The starting design is a nanobody that finds no reliable resting place on its target, an ABM domain-containing protein from Burkholderiales. Every structure and binding effect described here is computed, and none is measured.

Target sequence: MNITRINTFVAKDGMEKSLREFLVSIVPLVEQSQGCASCQLLQNQHKPNEFILIEAWDSVSAHKASLKNIPPEKFSVVAPMLANPPTGSYYAAQI

Starting nanobody: QVQLVESGGGLVQAGDSLRLSCAASGRTFGVAIMAWFRQAPGKEREFVAAILLRSGITYYADSVRGRFTISKDNAKNTVNLRMNSLKSEDTAIYYCAAEPLSLLFMIPDPEAYDYWGQGTQVTVSS

In silico complex, binder last:
């Protein structure tokens, strides 16, 4: 079963460049994860502090397993850059 | 292997304060995040607040920011939720949750949390 994960990240004012650089560094780690078919980083054209990762996974379990393997220090680095906790959901293709 | 026990729920009037506690026991050494969620009748479980146990960094849902405070007591493996200026819409079962990894990309997502308490009822009368 294929599943799409869409995550939204909002930078604190003045942290947009730092957050983008962090997310750019994460994309290869996500893409190399077992069960990942693709990962795309997007920035909102009118809200430069808002970013989206769109990820294609074989399963919800594959996505969750990938996050358990991320070094804990990467989470500590990004936490001060965020205005709010990242949000996200799983989406199943309808066609 | 982590057990969570919530306490401090009850019936209060709008405008009152209440303090919830969540005691963690078992193999708690590896727990990285503790959080509060709530579920009102007929609604999905929603994120309330979280704390990163190592750094002390906190996160809040917009609906509670400025009214609720999450804090930790490392000596007791306890996380507290102080709820001020309670409103009738705060009526819900409040659940403590724990996650052994720092899944910052999923903090508000109940799917991220491996361990859950049984919940404590908070009822706010108008």
């Amino acid at each position: 079963m294929n599943i799409t994960r869409i995550n939204t990240f909002v930078a604190k004012d003045g942290m947009e460049k730092s957050l983008r650089e962090f997310l750019v560094s994460i994309v290869p780690l996500v893409e190399q994860s077992q069960g990942c078919a693709s990962c795309q980083l997007l920035q909102n054209q009118h809200k430069p502090n808002e970013f989206i990762l769109i990820e294609a996974w074989d399963s919800v379990s594959a996505h969750k397993a990938s996050l358990k393997n991320i070094p804990p220090e990467k989470f500590s680095v990004v936490a001060p850059m965020l205005a709010n906790p990242p949000t996200g959901s799983y989406y199943a293709a309808q066609i | 292997q982590v057990q969570l026990v919530e306490s401090g729920g009850g019936l209060v009037q709008a405008g009152d304060s209440l303090r919830l506690s969540c005691a963690a026991s078992g193999r708690t050494f590896g727990v990285a995040i503790m959080a509060w969620f709530r579920q009102a009748p007929g609604k999905e479980r929603e994120f309330v607040a979280a704390i990163l146990l190592r750094s002390g960094i906190t996160y809040y849902a917009d609906s509670v920011r400025g009214r609720f405070t999450i804090s930790k007591d490392n000596a007791k493996n306890t996380v507290n939720l102080r709820m001020n200026s309670l409103k009738s819409e705060d009526t819900a079962i409040y659940y403590c949750a724990a996650e052994p990894l720092s899944l910052l990309f999923m903090i508000p997502d109940p799917e991220a949390y491996d361990y859950w308490g049984q919940g404590t009822q908070v009822t706010v009368s108008s």

Residues are numbered sequentially along each chain, not by an antibody scheme. Edits are always in the binder, and each candidate is built on and compared with the incumbent, the best design so far.

Problem: L101I/L103R changes two CDR3 leucines, neither with a settled contact. Is it predicted to be harmful or helpful?

Solution: Harmful, apparently. The candidate still lacks a reliable pose, so no contact explains the loss. The starting design stays.

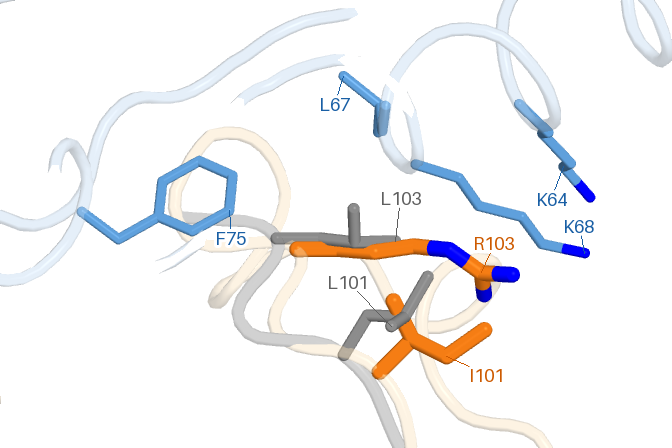
L101I/L103R near target Lys64, Leu67, Lys68 and Phe75, with old side chains gray, new ones orange and target residues blue. The close-ups each come from a single predicted structure, whose polar contacts are dashed; the discussion ignores those that don't recur across predictions.

Problem: L101Q/M106W puts an amide and a large aromatic ring at CDR3 positions with no known partners. Does it leave predicted binding unchanged?

Solution: No, it goes down. The placement remains uncertain and the cause unknown, and both edits are dropped.

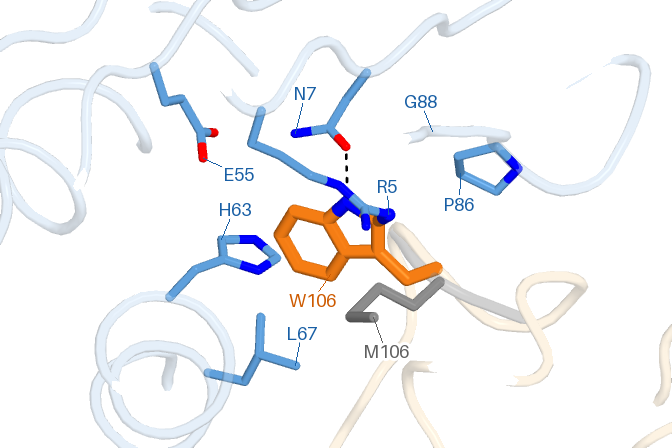
M106W near target Arg5, Asn7, His63 and Leu67.

Problem: S102Y/D114W replaces two small polar CDR3 residues, also without defined contacts, with aromatics. Is that a predicted gain, loss or neutral change?

Solution: A loss. The added rings bring no dependable pose, and neither is kept.

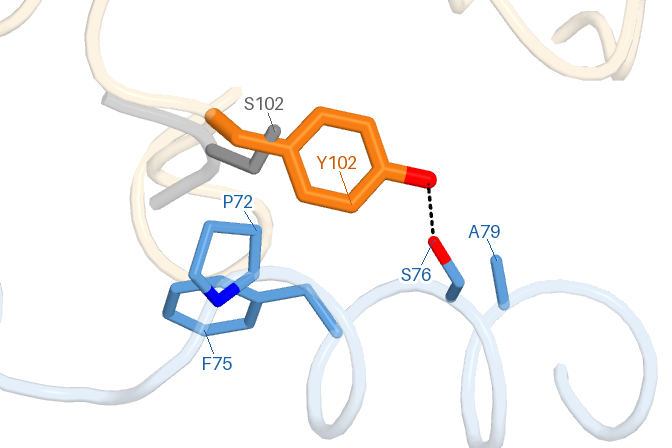
S102Y near target Pro72, Phe75, Ser76 and Ala79.

Problem: I107W/P108L/E111Q adds bulk and removes a charge further along the unplaced CDR3. Should it harm or help?

Solution: Neither, apparently. Predicted binding is about the same and the pose is still unresolved, so the incumbent stands.

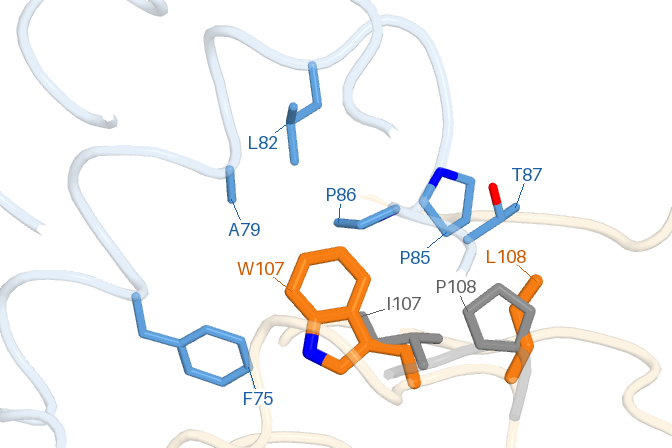
I107W and P108L near target Phe75, Leu82, Pro85 and Thr87.

Problem: Y59M/F105W changes Tyr59 in CDR2 and Phe105 in CDR3, neither yet seated on the target. Does modelled binding stay as it is?

Solution: Yes, roughly, and the edits are set aside. Contacts do appear: Met59 lies against target Phe75 and Pro85, and Trp105 among target Phe9, Phe22, Ile26 and Ile70. This suggests a hydrophobic pocket suited to a ring, though reaching it brings no clear benefit here.

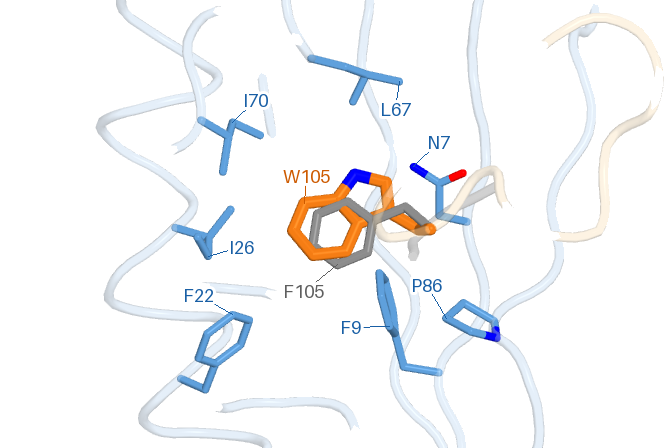
F105W among target Phe9, Phe22, Ile26 and Ile70.

Problem: L101Y/I107L/E111D alters three CDR3 residues without established partners. Would you label its predicted effect gain, loss or neutral?

Solution: Neutral. Tyr101 leans on target Lys68, Leu107 grazes target Pro85, and Asp111 makes a backbone hydrogen bond with target Lys64. None of the edits is carried forward.

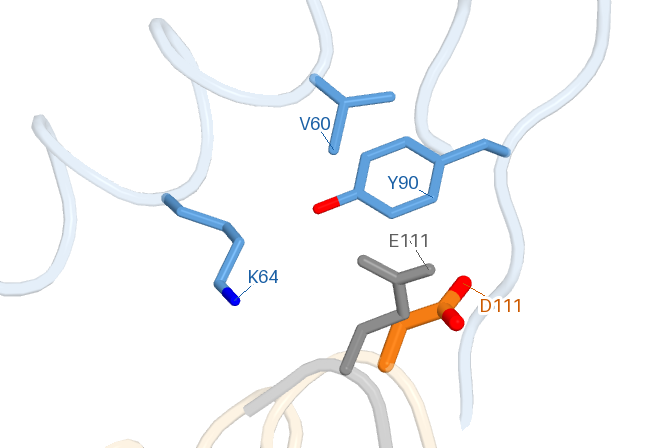
E111D near target Val60, Lys64 and Tyr90.

Problem: S102R/E111D adds a positive charge and shortens an acid in CDR3, where Ser102 and Glu111 have no settled contacts. Is it expected to hurt or help?

Solution: It helps greatly in the prediction, and this becomes the incumbent. Asp111 makes the backbone hydrogen bond with target Lys64 and rests against target Tyr90, while Arg102 holds no lasting contact. The previous candidate had Asp111 without a gain, so the combination may matter, perhaps by shaping the loop.

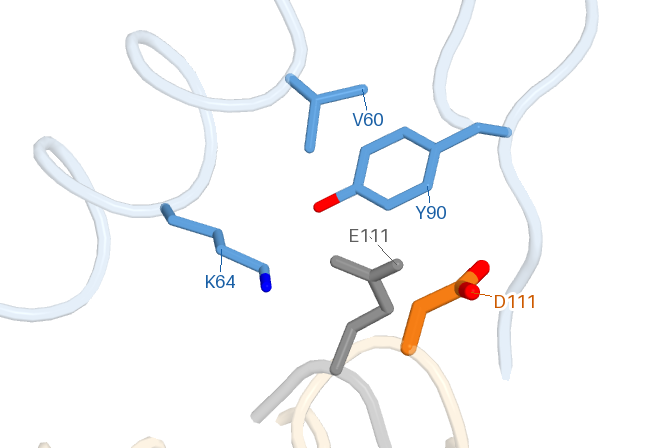
E111D beside target Val60, Lys64 and Tyr90.

Problem: In the new incumbent's CDR3, Leu104 touches target Phe75, and Phe105 sits among target Phe9, Ile70, Phe75 and Val78. Does L104K/F105L leave predicted binding unchanged?

Solution: No, it falls sharply, and the pose becomes unreliable. A charge beside this oily patch and a smaller side chain within it could each be costly. Both are discarded.

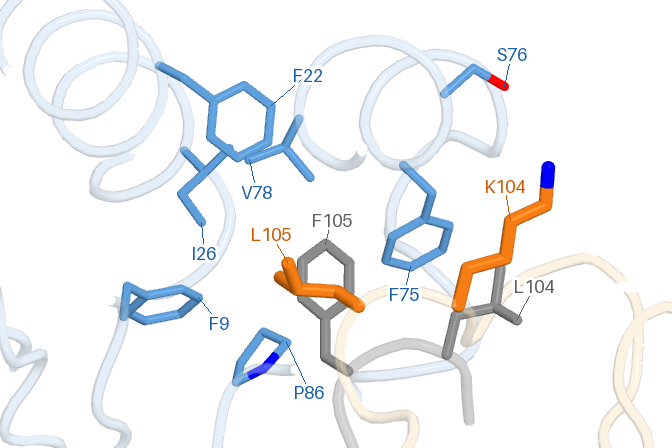
L104K/F105L near target Phe9, Phe22, Phe75 and Val78.

Problem: Binder Leu103 lies along target Lys64, Leu104 meets target Phe75, and Asp109 forms a salt bridge with target Arg5. Is L103Y/L104H/D109G a predicted gain, loss or neutral change?

Solution: A large loss, with no trustworthy pose, so the incumbent stays. Glycine cannot form the salt bridge and histidine is more polar than leucine, but the blame cannot be divided.

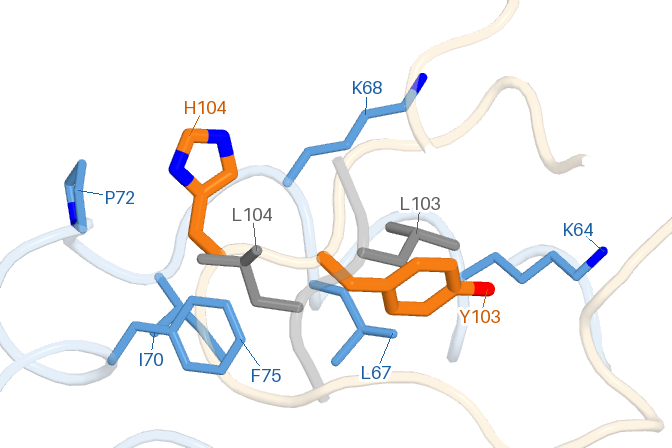
L103Y and L104H near target Lys64, Leu67, Ile70 and Phe75.

Problem: F105L/M106Q changes the binder's pocket ring and Met106, which lies against target Lys64, Leu67 and Tyr90. Does the model find it harmful or helpful?

Solution: Very harmful, apparently, and it is rejected. The binder loses its defined position, plausibly because two neighboring hydrophobic anchors are weakened together.

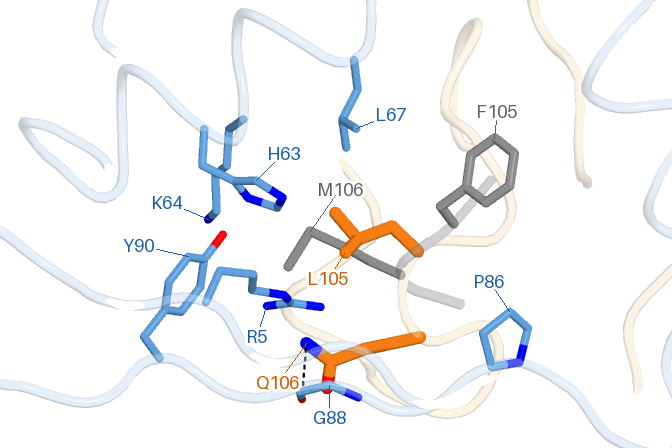
F105L/M106Q near target His63, Lys64, Leu67 and Tyr90.

Problem: In CDR3, Pro108 rests on target Pro85, Pro86 and Thr87, and Asp109 pairs with target Arg5. Does P108V/D109E leave computed binding where it is?

Solution: No, it goes up, and both edits are kept. Val108 touches target Pro85 and Thr87, and Glu109 preserves the salt bridge. In CDR2, Ile57 now reaches target Ala79 and Pro80, and Tyr59 trades target Phe75 for a hydrogen bond to the target's Ala79 backbone. Binder Leu103 leaves target Lys64, and Phe105 leaves target Val78. A freer backbone and longer acid may let the binder settle differently.

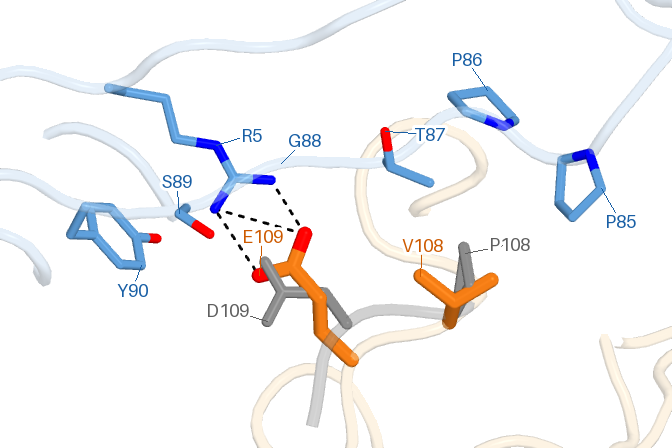
P108V/D109E near target Arg5, Pro85, Pro86 and Thr87.

Problem: In CDR3, Glu99 has no steady partner, Leu101 touches target Lys68, and Leu103 touches target Leu67. Does E99A/L101I/L103R count as a predicted gain, loss or neutral change?

Solution: A large gain, giving a new incumbent. Ile101 lies against target Pro72 and Phe75, and binder Arg102 now rests along target Leu67 and Lys68. Ala99 makes no steady contact, and Arg103 sits near the like-charged target Lys64, so the better packing is the likelier benefit. L101I/L103R does worse in the starting design, so either Ala99 or the intervening edits apparently change its effect.

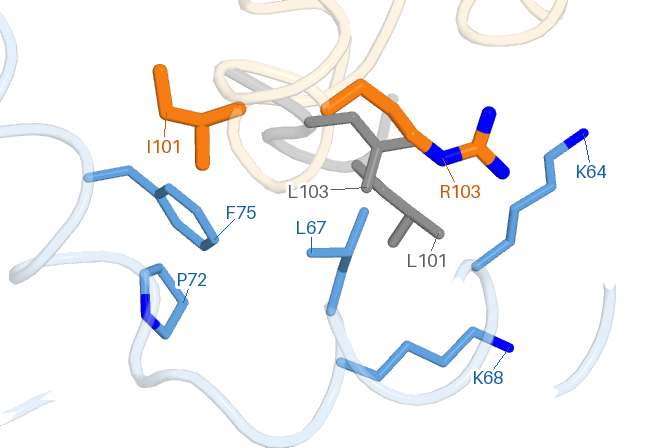
L101I and L103R near target Lys64, Leu67, Lys68, Pro72 and Phe75.

Problem: Binder Tyr59 bonds to the target's Ala79 backbone and touches target Asn84 and Pro85. Leu104 meets target Phe75 and Ala79, and Ile107 meets target Pro85. Is Y59L/L104F/I107L predicted to harm or help?

Solution: Neither, apparently, so the incumbent holds. Phe104 adds target Val78, Leu82 and Pro86, and Leu107 adds target Pro86, but Leu59 keeps only target Pro85. Binder Phe47 also reaches target Pro85, and Phe105 reaches target Ile70. The wider hydrophobic coverage may offset the lost hydrogen bond.

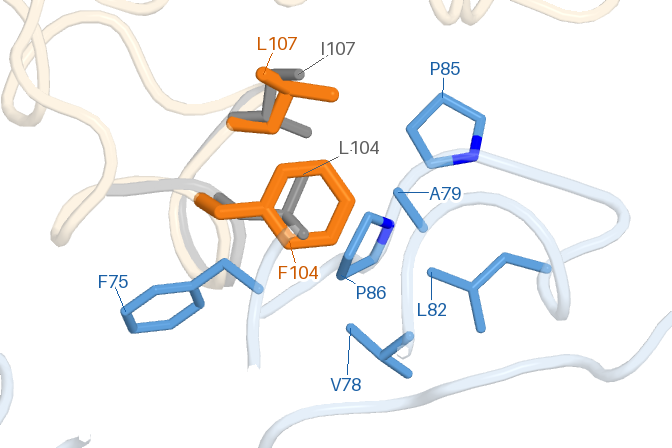
L104F and I107L near target Phe75, Val78, Leu82, Pro85 and Pro86.

Problem: Leu52 in CDR2 skims target Ala79, Arg103 is near target Lys64, and Met106 lies across target His63, Lys64 and Leu67. Does L52I/R103T/M106H leave predicted binding unchanged?

Solution: No, it goes down, and the edits are dropped. Ile52 still skims target Ala79, and Thr103 has no steady partner. His106 hydrogen-bonds to target Arg5 but keeps only Leu67 of its old neighbors. Backbone hydrogen bonds vanish between binder Phe105 and target Arg5, and between binder Asp111 and target Lys64. A rigid, polar ring may seat the loop less well than methionine.

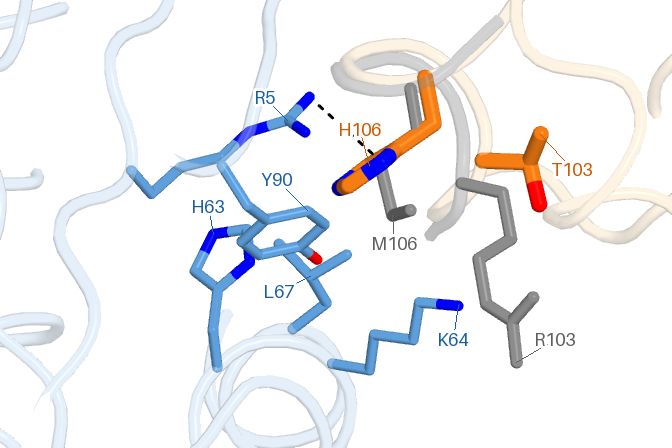
R103T and M106H near target Arg5, His63, Lys64 and Leu67.

Problem: Binder Tyr59 spans target Ala79, Asn84 and Pro85, and Ile101 covers target Pro72 and Phe75. Phe105 sits among target Phe9, Phe22 and Phe75, with backbone hydrogen bonds to target Arg5 and Asn7. Is Y59A/I101E/F105L a modelled gain, loss or neutral change?

Solution: A large loss, with no reliable pose, and nothing is kept. Two rings go and a charge lands beside a nonpolar surface. Every candidate with F105L fares this badly, which points to the ring's importance, although that edit never comes alone.

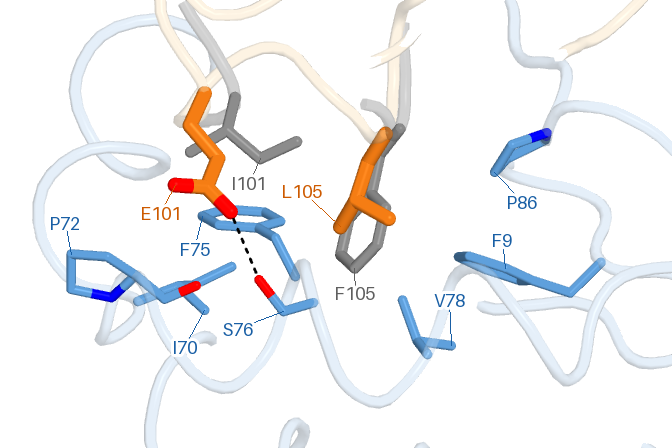
I101E and F105L near target Phe9, Ile70, Pro72 and Phe75.

Problem: Y59W/R102S changes that same tyrosine and Arg102, which lies on target Leu67, Lys68 and Phe75, its charge close to that of Lys68. Should it harm or help?

Solution: Neither, by the prediction, and the incumbent remains. Trp59 covers target Ala79, Leu82, Asn84 and Pro85 without the hydrogen bond, and Ser102 keeps target Leu67 and Phe75. Binder Arg65, in the framework, loses its hydrogen bond to target Asn84, and Leu104 leaves target Ala79. Broader packing and less repulsion may balance these losses.

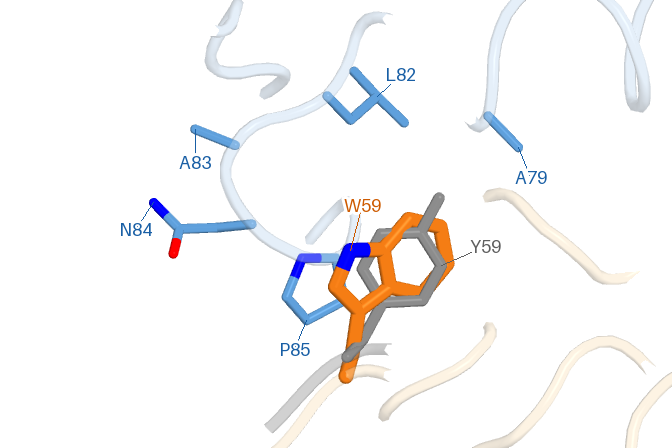
Y59W near target Ala79, Leu82, Asn84 and Pro85.

Problem: Y59F/R103F/E109D removes the hydroxyl from Tyr59, replaces the arginine near target Lys64, and shortens the acid paired with target Arg5. Does expected binding stay the same?

Solution: Yes, about the same, so the edits are not adopted. Phe59 contacts target Leu82, Asn84 and Pro85, and Phe103 meets target Leu67. Asp109 only brushes target Arg5, and Phe105 loses its backbone bond there while gaining target Val78. Binder Phe47 reaches target Pro85. Nonpolar contacts seem to compensate for polar ones.

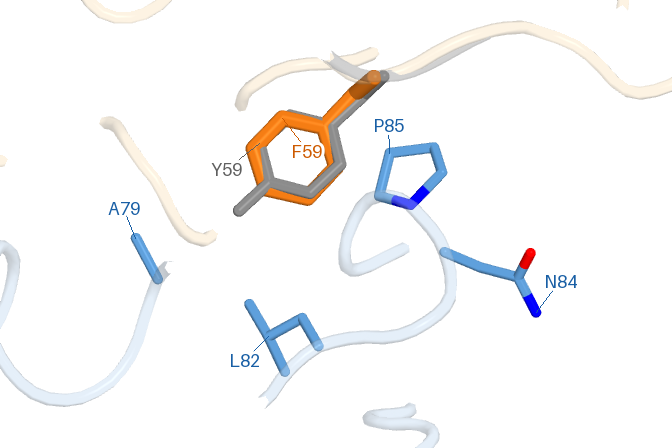
Y59F near target Ala79, Leu82, Asn84 and Pro85.

Problem: Y59R/R103G puts a charge in place of the ring on target Asn84 and Pro85, and removes the side chain near target Lys64. Is the predicted result gain, loss or neutral?

Solution: A large loss, and the incumbent stays. Arg59 lies by target Pro85 and Thr87, and Gly103 has no steady contact. CDR2 slides: Ile57 leaves target Ala79 and Pro80 for Asn84 and Pro85, and Leu52 reaches target Pro85. Binder Arg65 loses its bond to target Asn84. Arginine probably suits this largely nonpolar patch poorly, and glycine may loosen CDR3.

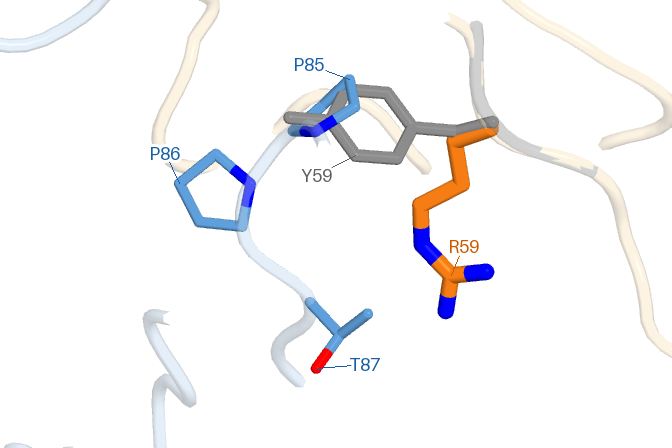
Y59R near target Pro85, Pro86 and Thr87, with the old binder laid onto the new pose.

Problem: M106W/E109F places aromatics where Met106 touches target His63, Lys64 and Leu67 and where Glu109 pairs with target Arg5. Is it predicted to be harmful or helpful?

Solution: Very harmful, apparently, and it is rejected. No dependable pose remains. Phenylalanine cannot form the salt bridge, and tryptophan may be too bulky for methionine's place.

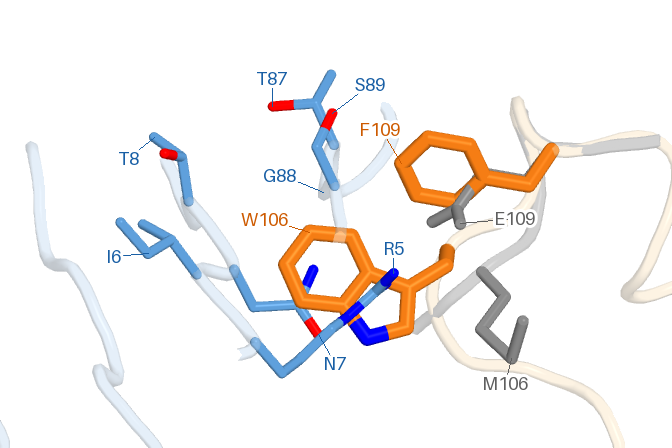
M106W/E109F near target Arg5, Asn7, Thr87 and Gly88, with the variant laid onto the earlier design's pose.

The best design overall carries E99A/L101I/S102R/L103R/P108V/D109E/E111D. It has a confidently modelled interface and is predicted to bind far better than the start.

Final nanobody: QVQLVESGGGLVQAGDSLRLSCAASGRTFGVAIMAWFRQAPGKEREFVAAILLRSGITYYADSVRGRFTISKDNAKNTVNLRMNSLKSEDTAIYYCAAAPIRRLFMIVEPDAYDYWGQGTQVTVSS

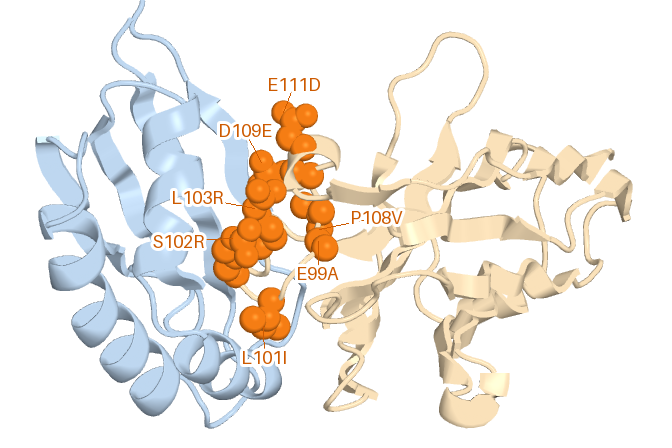
The whole final complex, with the target pale blue, the binder pale orange and side chains that differ from the start as orange spheres.

The predictions favor a hydrophobic CDR3 core held by polar contacts. Binder position 105 appears to need an aromatic ring among target Phe9, Phe22 and Phe75, with backbone bonds to target Arg5 and Asn7. Nonpolar side chains at 101 and 104 flank target Phe75, methionine at 106 lies across target His63, Lys64 and Leu67, and aliphatic residues at 107 and 108 cover target Pro85. An acid at 109 pairs with target Arg5, and Asp111 makes a backbone bond with target Lys64.

In CDR2, Ile57 covers target Ala79 and Pro80, and position 59 favors a sizeable uncharged residue against target Pro85, while framework Arg65 bonds to target Asn84. Binder positions 102 and 103 seem more tolerant, and their arginines are not shown to be necessary.

The predictions argue against leucine at 105, charged or polar residues at 101 and 104, polar or bulky replacements at 106, losing the acid at 109, and alanine or arginine at 59. These edits all come in combinations, so each warning is an inference.